# Editing a minibinder against a Dorea VOC family protein

A phenylalanine at the end of a helix marks the centre of this site on a VOC family protein from Dorea. Two helices of a 66-residue minibinder gather around its ring and reach onto nearby strands. All structures and changes in binding described here are computed predictions rather than measurements.

Target sequence: MGKHTAHGYLVEDVYKEAEKFTKLFGFKPARIDETFAGFPMEGKVEFFLWQWKHLEDNLGKEVMAKVKYRDQQAIRCDTPEEVDEAYEQLKAEGMEFISEPKDYEWNARCVYFLDASGHMWEIYCWTGAVPLGDLDPAKEKNGL

Starting binder: MRSEELRELAEELFEDMERFLGALIRRGDPDAPELLEEAYKFFRSFLPEEDARAIRDYFRDLLRRR

Here is the predicted structure of the unmutated complex.
């Protein structure tokens, strides 16, 4: 399947929220722009901020209308094929997918589902250079 | 499954918050109450309500003592 690698918060204004998280937790983003911020963490799960509008523009308003919580959990696969395999397996087991596997402009193959409690999950694999900086590209930060 | 990883993350964040928000509170930073409310909303998004309230109440007590 994949590994739970990140927890994110979907926000309106990435720069404003990043400043708040810096004041709260002392983090500095490894990368930040108006759509995304990535924060290295000591533990196994990293933290990110993702602009709601950017994700909505890419998944569609009908998809995002189903999302009622602002958190997102991300599971990284080692290959793009594993993303599709996980989708087929979990869908057959009754998981509520809100998208189909797709290659996105941020160089990842991603698919999204809602868990039983209604929280959003991403299953993904990098398909190229990570345009958002050091946010857990396949071993780029810790060696390849 | 999801719950254990998120609780571990929350513990790491709480330790950082105690260092950094705690310092803001102790020096009387006027933004501290608003930052605490935002932190509570954030924790509530992935923790049980009882746990998010416990974190908020800990820091509310620090605010009252400053």
């Amino acid at each position: 399947m994949g590994k739970h690698t990140a927890h994110g918060y979907l926000v309106e204004d990435v720069y404003k929220e990043a400043e708040k998280f810096t004041k709260l937790f002392g983090f500095k983003p490894a990368r930040i722009d108006e759509t995304f911020a990535g924060f290295p963490m000591e533990g196994k799960v990293e933290f990110f901020l993702w602009q709601w509008k950017h994700l909505e523009d890419n998944l569609g308003k009908e998809v995002m209308a189903k999302v009622k919580y602002r958190d997102q959990q991300a599971i990284r696969c080692d290959t793009p094929e594993e993303v599709d395999e996980a989708y087929e397996q979990l869908k057959a087991e009754g998981m509520e997918f809100i998208s189909e596997p797709k290659d996105y402009e941020w160089n990842a193959r991603c698919v999204y589902f809602l868990d039983a409690s209604g929280h959003m999950w991403e299953i993904y694999c990098w398909t190229g250079a990570v345009p958002l900086g050091d946010l857990d590209p396949a071993k780029e930060k810790n060696g390849l | 499954m999801r719950s254990e990883e998120l609780r571990e993350l929350a513990e790491e964040l709480f330790e950082d918050m105690e260092r950094f928000l705690g310092a803001l509170i102790r020096r009387g930073d006027p933004d501290a109450p608003e930052l605490l409310e935002e932190a509570y909303k954030f924790f509530r998004s992935f923790l049980p309500e009882e746990d998010a309230r416990a974190i908020r109440d800990y820091f509310r007590d620090l605010l009252r003592r400053r």

Each mutant is made from, and compared with, the current lead, the best design so far.

## L to I at position 21

Changing L to I at position 21 is expected to hurt binding severely. The leucine, in the binder's first helix, rests against target L24, whereas the mutant cannot be placed reliably on the target. Isoleucine is equally large but branches nearer the backbone, so shape or helix stability may be responsible.

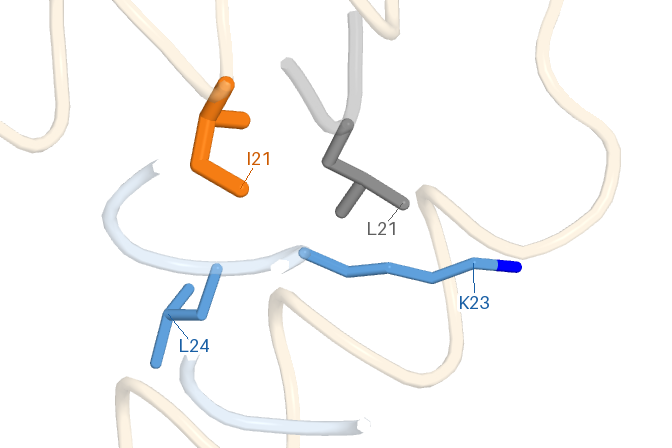
L to I at position 21, with the old side chain gray, the new one orange and target K23 and L24 blue. Throughout, dashed lines are the polar contacts of just the one model drawn; the text counts only contacts that most of the models share.

## D to R at position 31

The edit D to R at position 31 is expected to hurt greatly. In the second helix, binder D31 forms a salt bridge with target K23. Arginine would set two positive charges together, which plausibly explains why no convincing complex emerges.

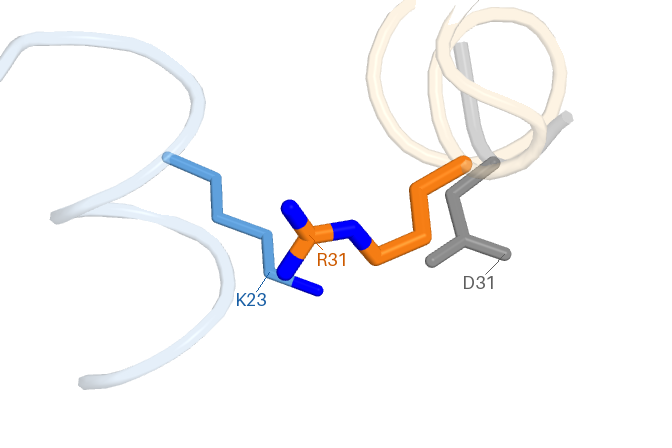
D to R at position 31, overlaid on the earlier pose beside target K23.

## L to V at position 6

Binding is expected to be hurt by L to V at position 6. This first-helix leucine touches the target's strand residues H7 and Q73, while valine, probably too short, keeps no consistent contact. Binder L9 also loses target H7, and binder E12 loses its hold on target M41 and E42.

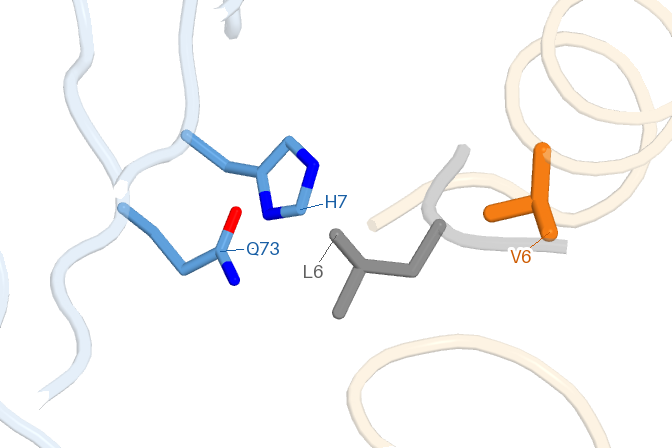
L to V at position 6, near target H7 and Q73.

## R to N at position 2 and F to K at position 42

Together, R to N at position 2 and F to K at position 42 are expected to hurt badly. Binder R2, in a loop, forms salt bridges with target D71 and D115. Binder F42, in the second helix, lies among target H7, Y9, F21 and F47. The mutant has no dependable placement, which could reflect lost salt bridges, a charge forced among aromatic rings, or both.

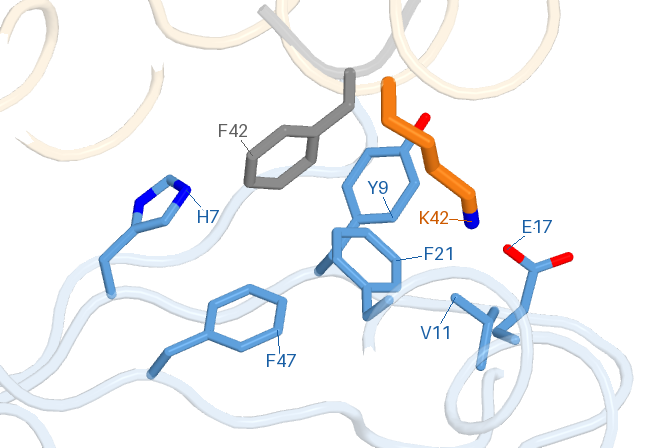
F to K at position 42, overlaid on the earlier pose among target H7, Y9, F21 and F47.

## L to A at position 13 and D to K at position 31

Pairing L to A at position 13 with D to K at position 31 is expected to hurt severely. Binder L13 covers target F25 and F27, which alanine could hardly do, and lysine reverses the charge facing target K23. No clear binding arrangement survives, and either edit could be responsible.

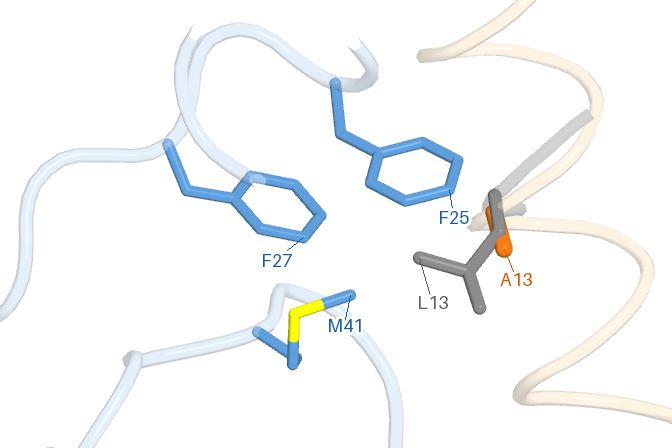
L to A at position 13, overlaid on the earlier pose near target F25, F27 and M41.

## S to R at position 45

Changing S to R at position 45 is expected to hurt sharply. The second-helix serine only grazes target Y9, D71 and H119, yet with arginine the binder's placement becomes uncertain. There may be little room here for a long, charged side chain.

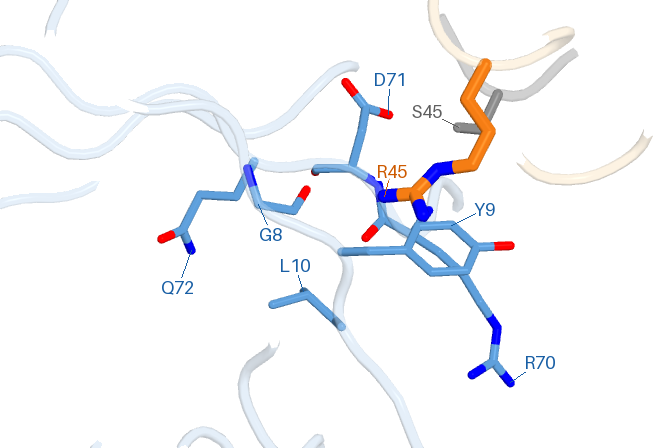
S to R at position 45, overlaid on the earlier pose near target Y9, R70 and D71.

## F to E at position 20

The edit F to E at position 20 is expected to help, and this mutant becomes the current lead. Glutamate keeps the first helix's contacts with target F25 and G26 and adds target L24, while binder M1 gains target W121. A polar side chain may suit this spot, where the target helix ends, better than a hydrophobic ring.

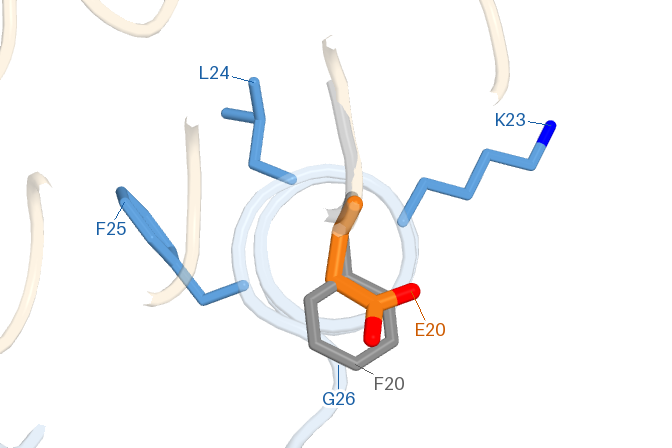
F to E at position 20, beside target L24, F25 and G26.

## E to F at position 12

On the new lead, E to F at position 12 is expected to hurt greatly. Despite a nearby like charge on target E42, binder E12 hydrogen-bonds to the target backbone at E42 and G43. Phenylalanine retains only the contact with target M41, and binder F42 and S45 lose target Y9. The hydrogen bonds apparently outweigh the repulsion.

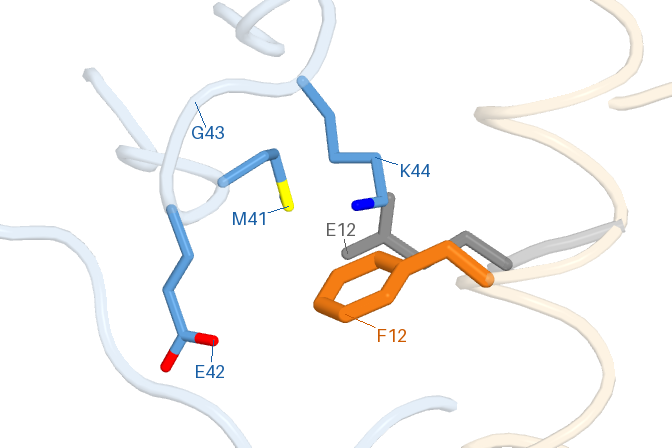
E to F at position 12, beside target M41, E42 and G43.

## D to R at position 16

Changing D to R at position 16 is expected to help, and the edit is carried forward. Aspartate touches only target F25. Arginine extends from the first helix across target F25 and F27 and hydrogen-bonds to the F25 backbone, so both its long stem and its polar tip seem useful.

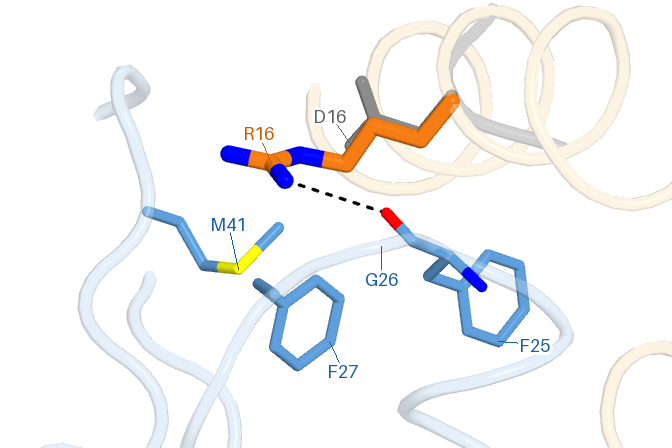
D to R at position 16, near target F25, G26 and F27.

## L to F at position 9

Binding is expected to be helped by L to F at position 9, which joins the current lead. The first-helix leucine contacts target H7 and M41; phenylalanine also reaches V45 and F47, probably filling this hydrophobic patch more completely. Elsewhere, binder F46 gains target D71 and binder L6 loses target H7.

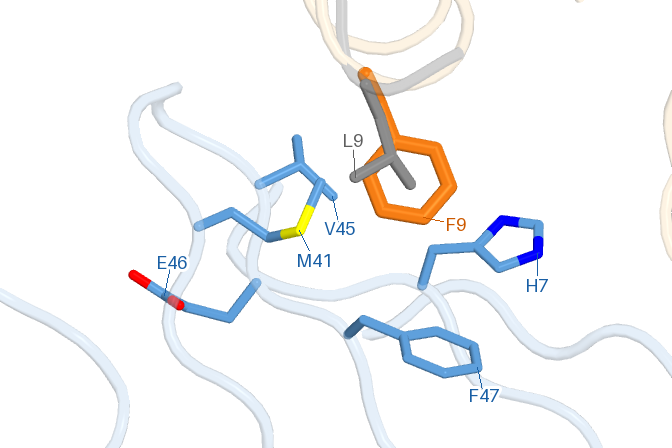
L to F at position 9, among target H7, M41, V45 and F47.

## F to Y at position 46

The edit F to Y at position 46 is expected to hurt severely. The second-helix phenylalanine lies against target H7 and D71, but tyrosine holds neither, and binder F9, L13 and F42 each lose a contact. The added hydroxyl may not fit without shifting the interface.

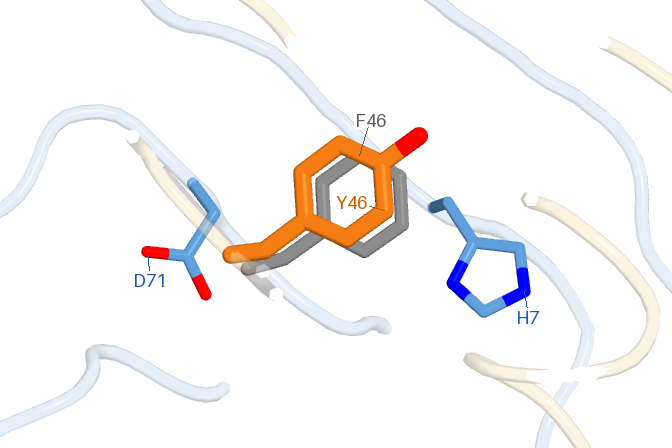
F to Y at position 46, beside target H7 and D71.

## E to K at position 20

Changing E to K at position 20 is expected to hurt. Both side chains touch target L24, F25 and G26, although binder L35 loses target K20. With local packing preserved, repulsion from nearby target K23 is a possible cause.

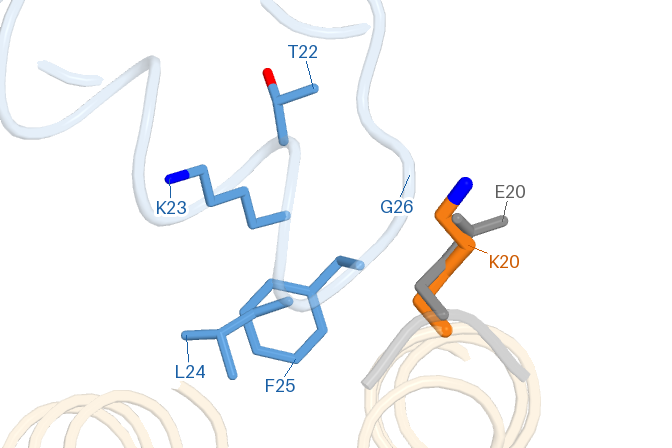
E to K at position 20, near target K23, L24, F25 and G26.

## E to N at position 20

Little change in binding is expected from E to N at position 20, so glutamate stays. Asparagine gives up target L24 and G26 but hydrogen-bonds to the backbone of target F25. The exchange appears even, suggesting that a negative charge is not essential here.

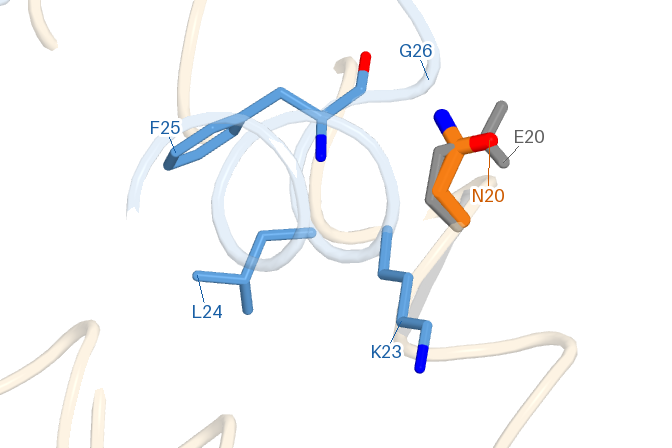
E to N at position 20, near target L24, F25 and G26.

## K to R at position 41

The edit K to R at position 41 is expected neither to help nor to hurt, and it is not kept. Both residues merely brush target Y9 from the second helix, and both carry the same charge.

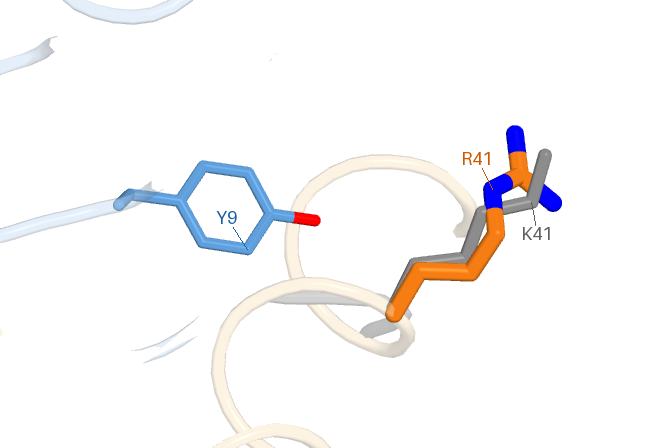
K to R at position 41, beside target Y9.

## L to Q at position 35

Binding is expected to be badly hurt by L to Q at position 35. The second-helix leucine spans target K20, K23 and L24, whereas glutamine reaches only K23. Binder F9, R16 and L21 also lose contacts. Lysine stems are hydrophobic, so this charged stretch of the target probably still favors a nonpolar partner.

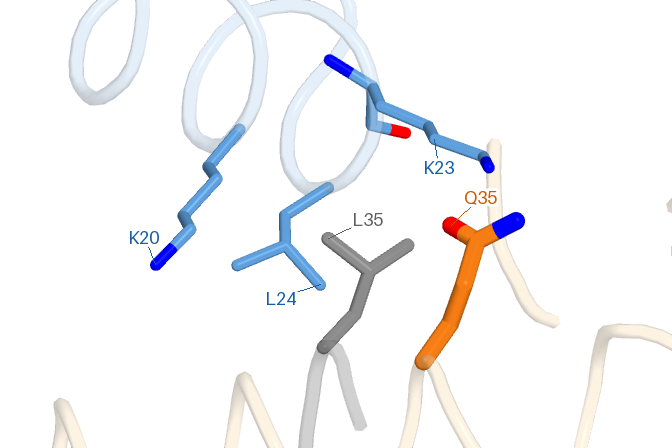
L to Q at position 35, against target K20, K23 and L24.

## A to V at position 10 and L to F at position 21

Combined, A to V at position 10 and L to F at position 21 are expected to help, and both are kept. Position 10 has no lasting target contact before or after, and position 21 remains against target L24. Binder L24 gains target K23, while binder E20 loses target L24. These contacts do not clearly explain the gain, and neither edit can be credited alone.

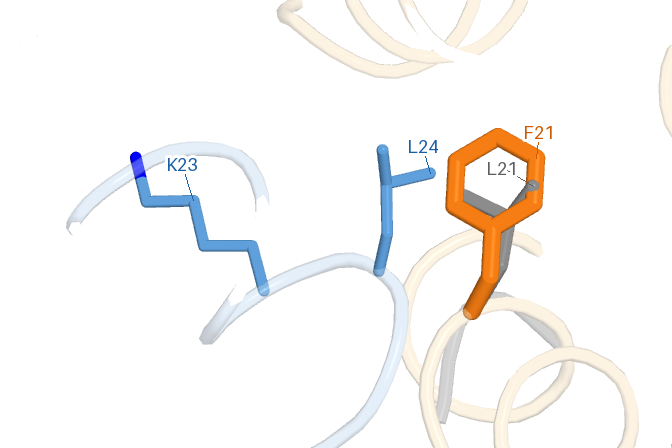
L to F at position 21, beside target K23 and L24.

## The resulting design

The best design overall carries L to F at position 9, A to V at position 10, D to R at position 16, F to E at position 20 and L to F at position 21. Together these edits are expected to help greatly relative to the start, and the interface is predicted with confidence.

Final binder: MRSEELREFVEELFERMEREFGALIRRGDPDAPELLEEAYKFFRSFLPEEDARAIRDYFRDLLRRR

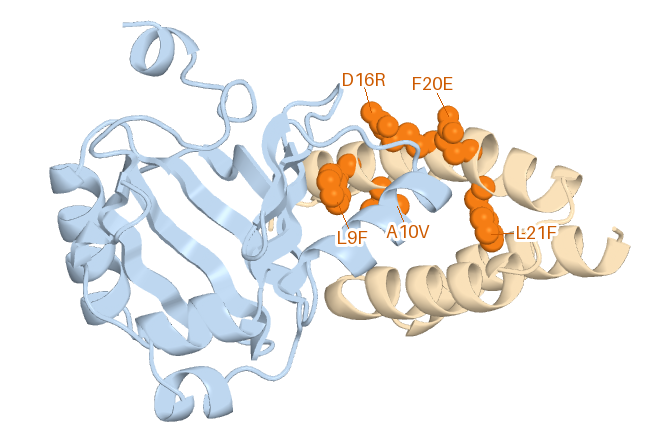
The final complex, with the target pale blue, the binder pale orange and the edited side chains as orange spheres.

## What this target wants from a binder

The predictions favor a closely fitted hydrophobic core. Binder L13, M17, F42 and F43 surround target F25, binder F9 and F46 cover the strands near target H7, and binder L35 lies along the target helix. Leucine appears preferable to valine at binder position 6, and position 21 accepts leucine or, at least alongside V10, phenylalanine.

Around that core, they favor specific polar partners: binder E12 and R16 for hydrogen bonds to the target backbone, binder D31 opposite target K23, and glutamate or asparagine at binder position 20.

On the binder, the predictions argue against positive charge at positions 20 and 31, arginine at 45, branching near the backbone at 6 and 21, and added polarity at 35 and 46. An aromatic ring is favored where it extends hydrophobic packing, as at position 9, but not where it replaces hydrogen bonds, as at position 12.